# Mutating an antibody Fv against head decoration protein

The Fv covers a patch of head decoration protein made of an exposed loop, neighbouring strands and the edge of a short helix. Small side chains leave much of the backbone available for hydrogen bonds, with charged residues scattered around them.

Target: MALFHTKVGLRGFHFEDFHLTFTLAAGIVAADAGKAVSLDTSAPNKVKLAGDGDTIVGRLATVEDRKVEGQLVGAVALKFANTLPIKAGQVVAVGDTVVGAGGGEVKKATAADPSKNFVGEIIGSEAVVVLI

Starting Fv: VH: EVQLEESGGGLVTPGGSLRLSCAASGYTFSHYYMSWVRQTPEKRLEWVAFIRTVGGDASYPDTVKGRFTISRDDAKNTLYLQMSSLQSEDTAMYYCTRNDQGNFAYWGRGTTLTVSS VL: QAVVTQESALTTSPGETVTLTCRSSTGAVTEDNYANWVQEKPDHLFTGLIGATDYRFAGVPVRFSGSLIGGKAALTITGAQTEDEAIYFCALDYNDLWVFGGGTKLTVL

Computed backbone of the complex, before any changes:
């Protein structure tokens, strides 16, 4: 008996659209790709791994450490239907809206959220989140 | 059917090292968080390690932090626990678990570690 | 260090309703502790029953339910059966640090 679907998204497609390059908060590494990000208001055009309660701005796609320029940069999907990791212990369901739970993980929102995202599918310990 | 098969347990002297393995089948391994939990001879359960999918982030209690390392090989559907600086208190039956959204849903049959002189 | 406390033993009869509890030394158990319930049967057969306080895993009989009662996590077995004789452990999450209780031996006579 399959408890979770192994395929992603509407009609079985993952999609990511409208990527922008952001400056990344210190401490983000390449292995953080696929996590939720929120705005880091300490500087223009900067994101951090989504903190507890943060509105999700995007999904981190790439991490580039530009040591010569002294910058950490990455591509962020601003519109997507793709997986985000669920905070351990949470139970998130299809149709839920999610917010950050710290460290780029997500949890069920308890109030209306400006992103108006929704969970389209649960795959294992991850939620396929639709942000359009 | 979800199946988890632990192996690699045995008898080790104090200060020694050992790696446990957990072979997983019946599900898409790469999509699930996983843990190691041990049962002591006194029948107490102790959580010893937890590993996530994205980023491979791991969590440990203070009792094993710095001595134990959890890891996963998604291509081989295998979870590992590398243990070093073993002490008599580490004697236990070690179980791997598949965590459903972080909850301890499925358990293996365990492998025994004995740390003794 | 948080300590999670359970009854050491409880006895019930087939058809009866029994409730096991799980207490935290740090205060009331809340939804943020994501209480888990795990059943151990001979020989070392562990089965997850409940996660996130009240979420019953697939394949777990509906007679098992989880809740918060009086500041404790609770596992209720409605209409206990002889095969429910087992040891039941709870686990509470303290910001990604899981602590198991000592287990409750349930006898069904």
């Amino acid at each position: 008996m399959a408890l979770f679907h192994t395929k992603v998204g509407l009609r079985g497609f993952h999609f990511e659209d409208f990527h922008l390059t952001f400056t990344l908060a210190a401490g983000i590494v390449a292995a953080d790709a696929g996590k939720a990000v929120s705005l880091d208001t300490s500087a223009p055009n900067k994101v951090k791994l989504a903190g507890d309660g943060d509105t999700i701005v995007g999904r981190l796609a790439t991490v580039e450490d530009r040591k010569v320029e002294g910058q950490l940069v990455g591509a962020v999907a601003l519109k997507f239907a793709n997986t985000l990791p669920i905070k351990a212990g949470q139970v998130v369901a299809v149709g839920d809206t999610v917010v950050g739970a710290g460290g780029g993980e997500v949890k069920k929102a308890t109030a209306a959220d400006p992103s108006k995202n929704f969970v389209g599918e649960i795959i294992g310990s991850e939620a396929v989140v639709v942000l359009i | 059917e979800v199946q988890l098969e632990e192996s690699g347990g045995g008898l080790v002297t104090p200060g020694g090292s050992l790696r446990l393995s957990c072979a997983a089948s019946g599900y898409t391994f790469s999509h699930y968080y996983m843990s190691w939990v041990r049962q002591t001879p006194e029948k107490r359960l102790e959580w010893v390690a937890f590993i996530r999918t994205v980023g491979g982030d791991a969590s440990y209690p203070d009792t094993v932090k710095g001595r134990f390392t959890i890891s996963r090989d998604d291509a081989k559907n295998t979870l590992y626990l590398q243990m070093s600086s073993l002490q008599s208190e580490d004697t236990a039956m070690y179980y791997c678990t598949r965590n459903d959204q972080g909850n301890f849903a499925y358990w293996g049959r365990g492998t025994t570690l004995t740390v003794s002189s | 260090q948080a300590v999670v406390t359970q009854e050491s033993a409880l006895t019930t009869s087939p058809g009866e309703t029994v409730t096991l509890t799980c207490r935290s030394s740090t205060g009331a158990v809340t939804e943020d502790n994501y209480a888990n319930w795990v059943q151990e049967k001979p020989d070392h057969l562990f089965t997850g029953l409940i996660g996130a306080t009240d979420y019953r895993f697939a394949g777990v009989p509906v007679r098992f339910s989880g809740s918060l009662i009086g500041g404790k996590a609770a596992l209720t077995i409605t209409g206990a059966q002889t095969e429910d004789e087992a040891i039941y452990f709870c686990a509470l999450d303290y910001n990604d640090l899981w602590v198991f209780g000592g287990g409750t031996k349930l006898t069904v006579l």

All structures and binding changes here are computed, not measured. Numbering is sequential along each chain and follows no antibody scheme. Each mutant is built on the running best, initially the starting Fv.

## Light-chain A52L

Light-chain A52, in CDR-L2, rests against target V91. With A52L, the predicted complex seems more loosely bound, so alanine stays. No reliable pose emerges, though leucine may simply be too bulky here.

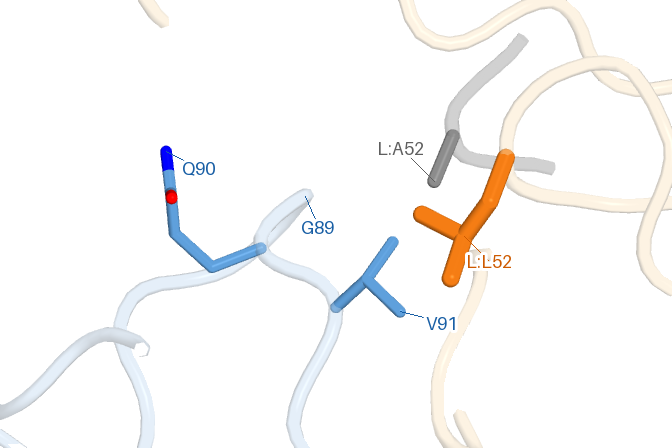
Light-chain A52L near target G89, Q90 and V91, with the old side chain gray, the new one orange and target residues blue. Only one of the repeated predictions is pictured each time, with dashes for its possible hydrogen bonds; the description keeps to bonds found in a majority of the models.

## Heavy-chain V54T/light-chain Y34R

Heavy-chain V54, in CDR-H2, contacts target G34, K35 and P85. Light-chain Y34, in CDR-L1, lies against target G89 and Q90, hydrogen-bonding to the latter. Carrying both mutations, the Fv is predicted to bind far better and becomes the running best.

Heavy-chain T54 only grazes target E126, while light-chain R34 still covers target G89 and Q90, despite the like charge of nearby K87. Heavy-chain Q101 shifts its packing from target I86 to V91 and V92, and backbone hydrogen bonds from heavy-chain G55 and N99 disappear. These mixed changes neither explain the gain nor single out either mutation.

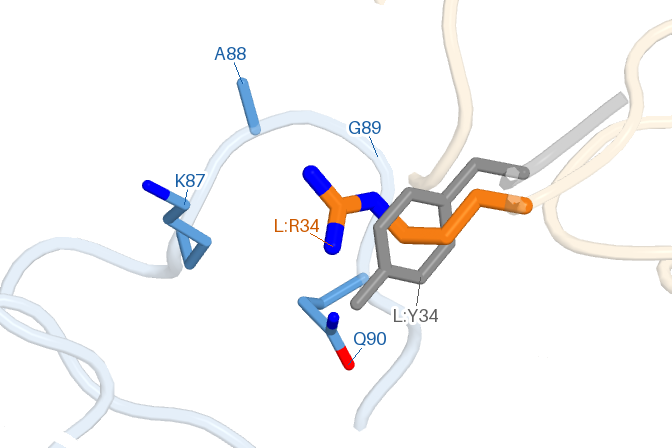
Light-chain Y34R beside target K87, A88, G89 and Q90.

## Light-chain F57L

Light-chain F57, in CDR-L2, has no lasting contact with the target. The computed effect of F57L on binding is a gain, and it carries forward. Leucine makes no persistent contact either, so the interface offers no explanation.

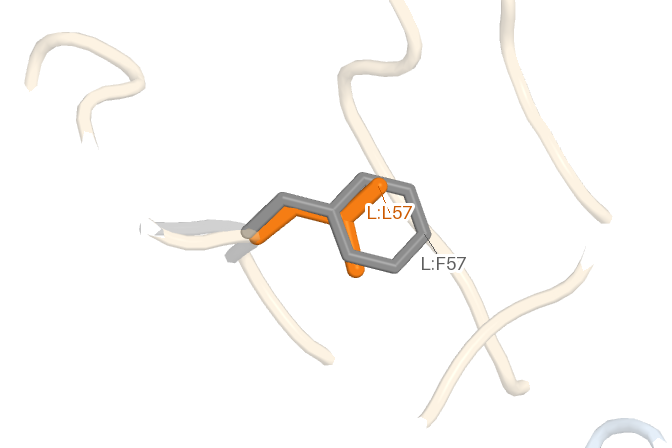
Light-chain F57L, with no target residue close enough to draw.

## Heavy-chain H31Y/Y32L

In CDR-H1, heavy-chain H31 touches target I123 and shares a backbone hydrogen bond with target S125, while heavy-chain Y32 covers target G124. This mutant is likely a far poorer binder than the running best and is dropped. Its pose is uncertain. Losing a flat ring over glycine could matter, but so could enlarging the histidine.

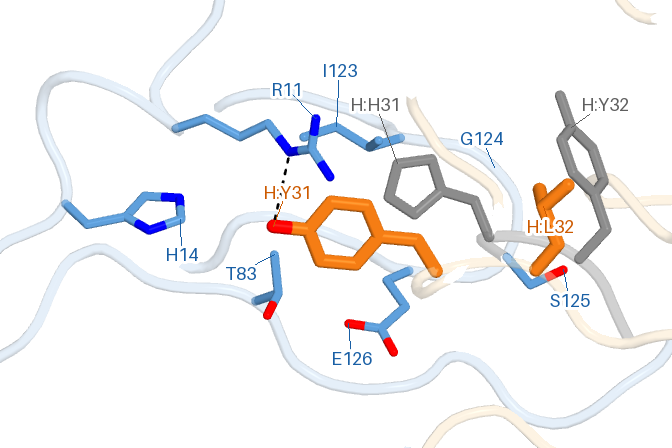
Heavy-chain H31Y/Y32L with target residues including I123, G124, S125 and E126.

## Heavy-chain Y33L

Heavy-chain Y33, in CDR-H1, hydrogen-bonds to the backbone of target I86 and contacts target A88 and S125. With Y33L, the modelled complex seems much more loosely bound, so tyrosine stays. Leucine preserves the packing and a backbone bond to target S125 but loses the bond to I86, suggesting that tyrosine's reach and hydroxyl matter.

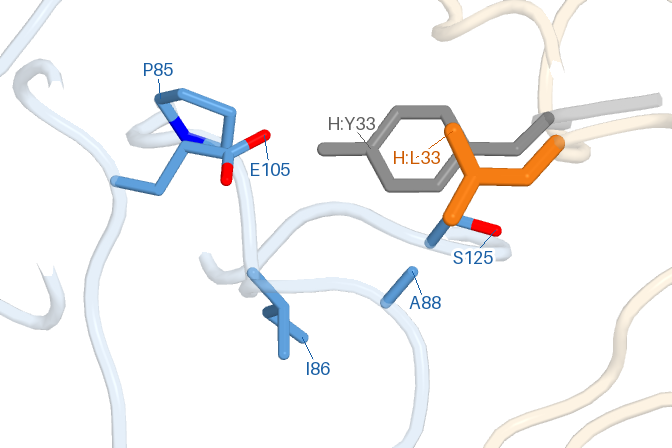
Heavy-chain Y33L among target I86, A88 and S125.

## Heavy-chain Y32N

Here the heavy-chain Y32 ring over target G124 is replaced on its own. Carrying Y32N, the Fv is expected to bind worse than the running best, which stands. Asparagine still touches the glycine, but a small amide probably covers it less well than an aromatic face.

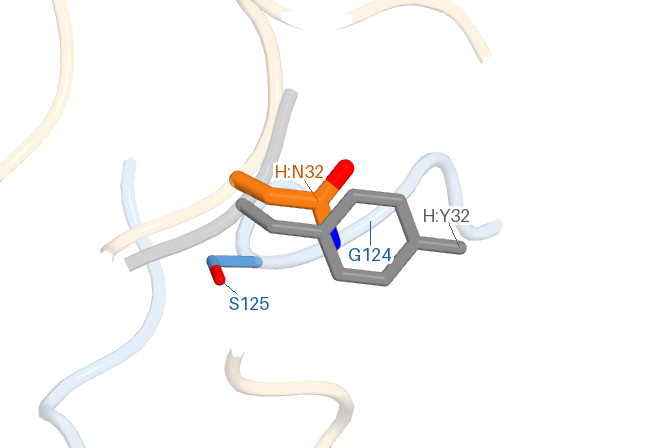
Heavy-chain Y32N beside target G124 and S125.

## Heavy-chain T54D/Q101F

In the running best, heavy-chain T54 brushes target A31 and K35. Heavy-chain Q101, in CDR-H3, contacts target V91 and V92 and hydrogen-bonds to the V92 backbone. The predicted consequence of T54D/Q101F is a large loss in binding, and neither is kept.

No dependable pose results. Phenylalanine cannot replace an amide's hydrogen bond, and aspartate may repel target E126, so either could be responsible.

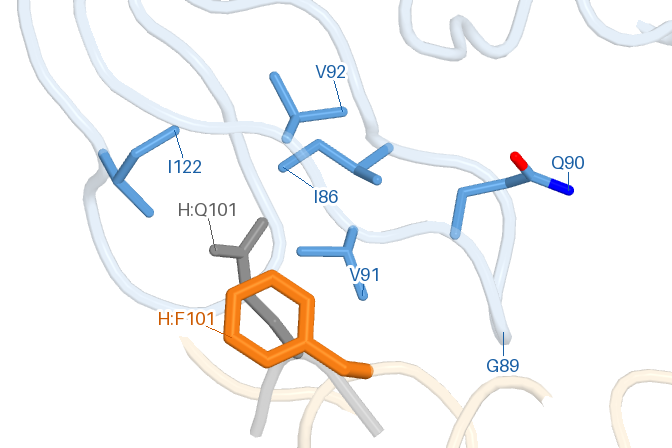
Heavy-chain Q101F near target I86, V91, V92 and I122.

## Light-chain R34F/Y55H

Light-chain R34 now hydrogen-bonds to the backbone of target G89 and leans on Q90. Light-chain Y55, in CDR-L2, contacts target V91. R34F/Y55H likely makes a much weaker binder and is discarded.

Both replacements still touch the target loop, and heavy-chain N99 regains its backbone bond to target S125, but arginine's hydrogen bond is gone. That loss, or histidine's smaller ring, may account for the result.

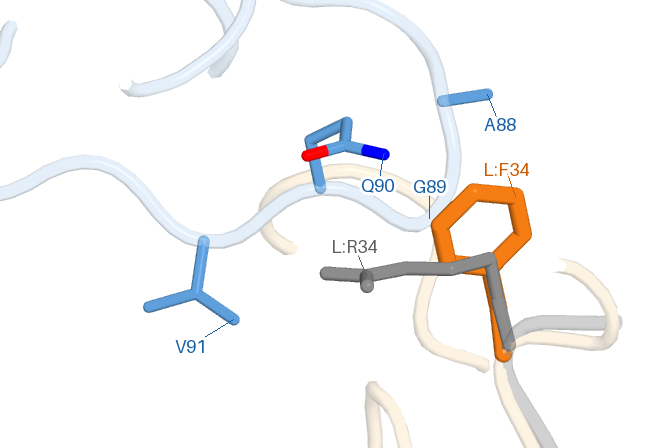
Light-chain R34F beside target A88, G89, Q90 and V91.

## Light-chain A52P/Y55M

Light-chain A52 and Y55 both sit against target V91. With A52P/Y55M, the complex is predicted to be far more loosely bound, and both are rejected. The Fv cannot be placed reliably. Proline may distort CDR-L2, and flexible methionine may substitute poorly for a ring.

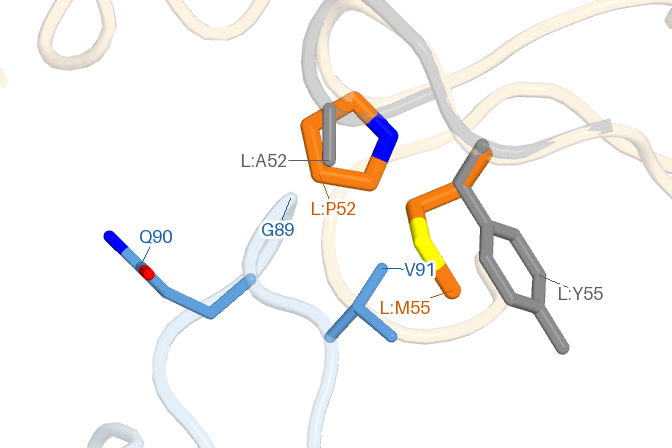
Light-chain A52P/Y55M laid onto the earlier design's pose, near target G89, Q90 and V91.

## Light-chain R34Q/Y55L

This pair replaces light-chain R34, at target G89 and Q90, and light-chain Y55, at target V91. Carrying it, the Fv is expected to bind far worse, leaving the running best unchanged.

Glutamine hydrogen-bonds to target A88 and Q90, and heavy-chain Y33 and N99 gain bonds to target S125. However, leucine scarcely reaches target V91, and heavy-chain Q101 stops packing there. The added hydrogen bonds may not repay uncovering that valine or removing arginine.

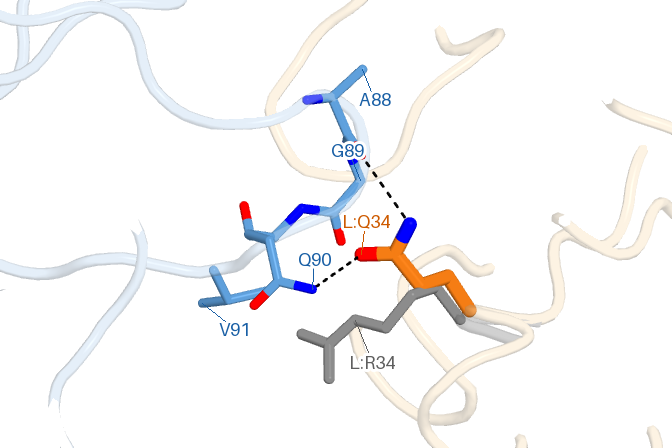
Light-chain R34Q beside target A88, G89, Q90 and V91.

## Heavy-chain Y32K/light-chain D96G

Heavy-chain Y32 covers target G124, and light-chain D96, in CDR-L3, forms a salt bridge with target K87. The computed effect on binding is a large loss, so both originals stay. There is no trustworthy pose, but removing either the ring or the charge pair could hurt.

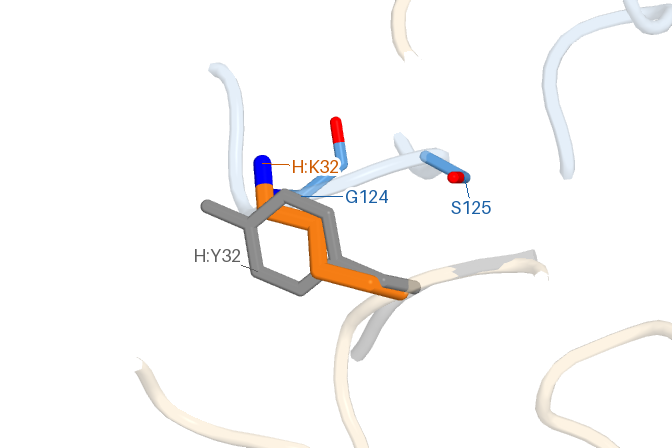
Heavy-chain Y32K laid onto the earlier design's pose, near target G124 and S125.

## Heavy-chain Y33R/N103S

Heavy-chain Y33 engages target I86, A88 and S125, whereas heavy-chain N103, in CDR-H3, only skims target A88 and G89. This mutant is likely a far poorer binder and is set aside. Its pose is unresolved. Given Y33L, losing tyrosine is the stronger suspect, although N103S is untested alone.

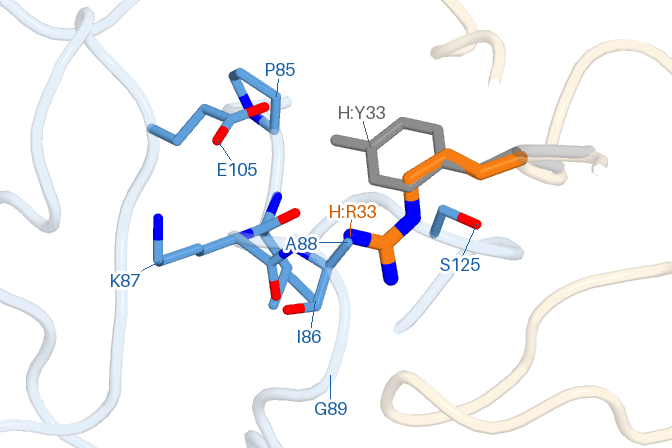
Heavy-chain Y33R laid onto the earlier design's pose, near target I86, A88 and S125.

## Heavy-chain R52L

Heavy-chain R52, in CDR-H2, lies against target E105 and forms a salt bridge with it. With R52L, the modelled complex seems far more loosely bound, so arginine stays. No convincing pose appears, plausibly because leucine leaves the glutamate without its charged partner.

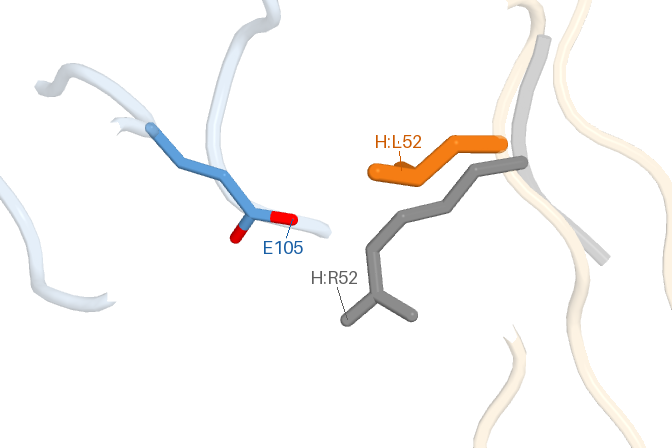
Heavy-chain R52L beside target E105.

## Heavy-chain Y32W/N99Y

Heavy-chain Y32 covers target G124, while heavy-chain N99, in CDR-H3, makes only glancing contact with target A88 and S125. Carrying Y32W/N99Y, the Fv is predicted to bind far better and becomes the running best.

Tryptophan stays over target G124, and the new tyrosine meets target A88 and hydrogen-bonds to the G89 backbone. Heavy-chain Y33 gains a bond to the target S125 backbone, and heavy-chain T54 settles against target G34 and K35. Packing is lost between heavy-chain Y33 and target A88, and between light-chain R34 and target Q90. A broader ring and a longer reach may both help, but their contributions cannot be separated.

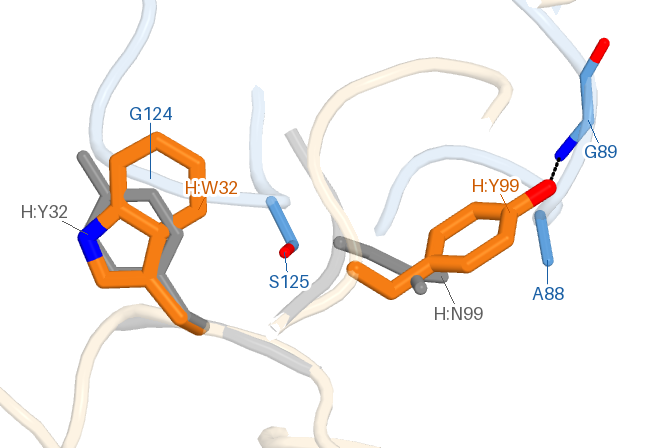
Heavy-chain Y32W/N99Y with target A88, G89, G124 and S125.

## Heavy-chain W32Y/Y99E

Heavy-chain W32 lies on target G124, and heavy-chain Y99 engages target A88 and G89. The predicted consequence of W32Y/Y99E is a large loss in binding, so the running best stands.

The restored tyrosine still covers target G124. Glutamate hydrogen-bonds to target G89 and S125 but does not pack against A88, and heavy-chain T54 loses contacts with target G34, P85 and E126. Burying a charge in place of a ring is probably costly, though losing tryptophan may contribute.

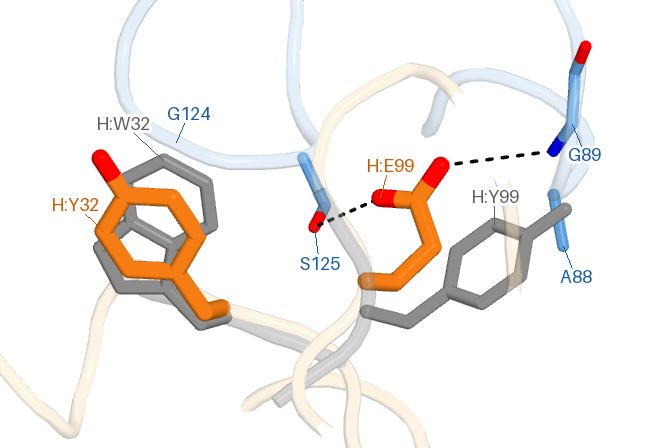
Heavy-chain W32Y/Y99E with target A88, G89, G124 and S125.

## What this target wants

The overall best carries heavy-chain Y32W/V54T/N99Y and light-chain Y34R/F57L. It is predicted to bind far better than the starting Fv, with a confidently modelled interface.

Final Fv: VH: EVQLEESGGGLVTPGGSLRLSCAASGYTFSHWYMSWVRQTPEKRLEWVAFIRTTGGDASYPDTVKGRFTISRDDAKNTLYLQMSSLQSEDTAMYYCTRYDQGNFAYWGRGTTLTVSS VL: QAVVTQESALTTSPGETVTLTCRSSTGAVTEDNRANWVQEKPDHLFTGLIGATDYRLAGVPVRFSGSLIGGKAALTITGAQTEDEAIYFCALDYNDLWVFGGGTKLTVL

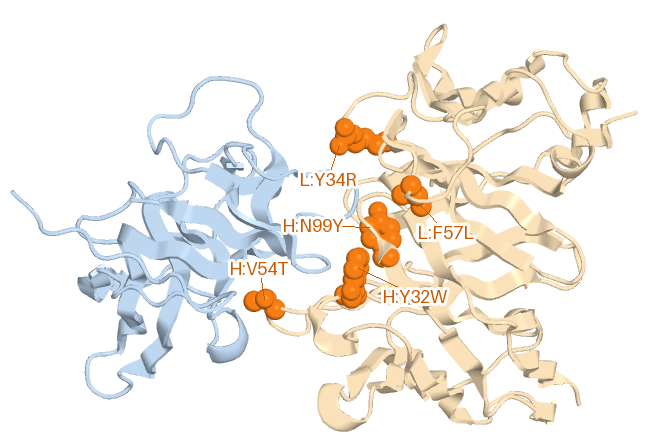
The whole final complex, with the target pale blue, the binder pale orange and side chains that differ from the start as orange spheres.

The predictions favor aromatic rings over the target's small residues, combined with hydrogen bonds to its backbone. Heavy-chain W32 covers target G124, while heavy-chain Y33 and Y99 reach the backbone at target I86 and G89. They also favor keeping the salt bridge from heavy-chain R52 to target E105. Single mutations support heavy-chain Y33, R52 and a ring at position 32 most directly.

Paired mutations suggest keeping small, polar heavy-chain T54, the heavy-chain Q101 amide at target V92, and, on the light chain, long, polar R34 at target G89, aromatic Y55 at target V91 and acidic D96 at target K87. Light-chain L57 is favored for reasons the contacts leave open.

The predictions argue against enlarging light-chain A52, trading interface rings for aliphatic or charged side chains, and giving up packing merely to add hydrogen bonds.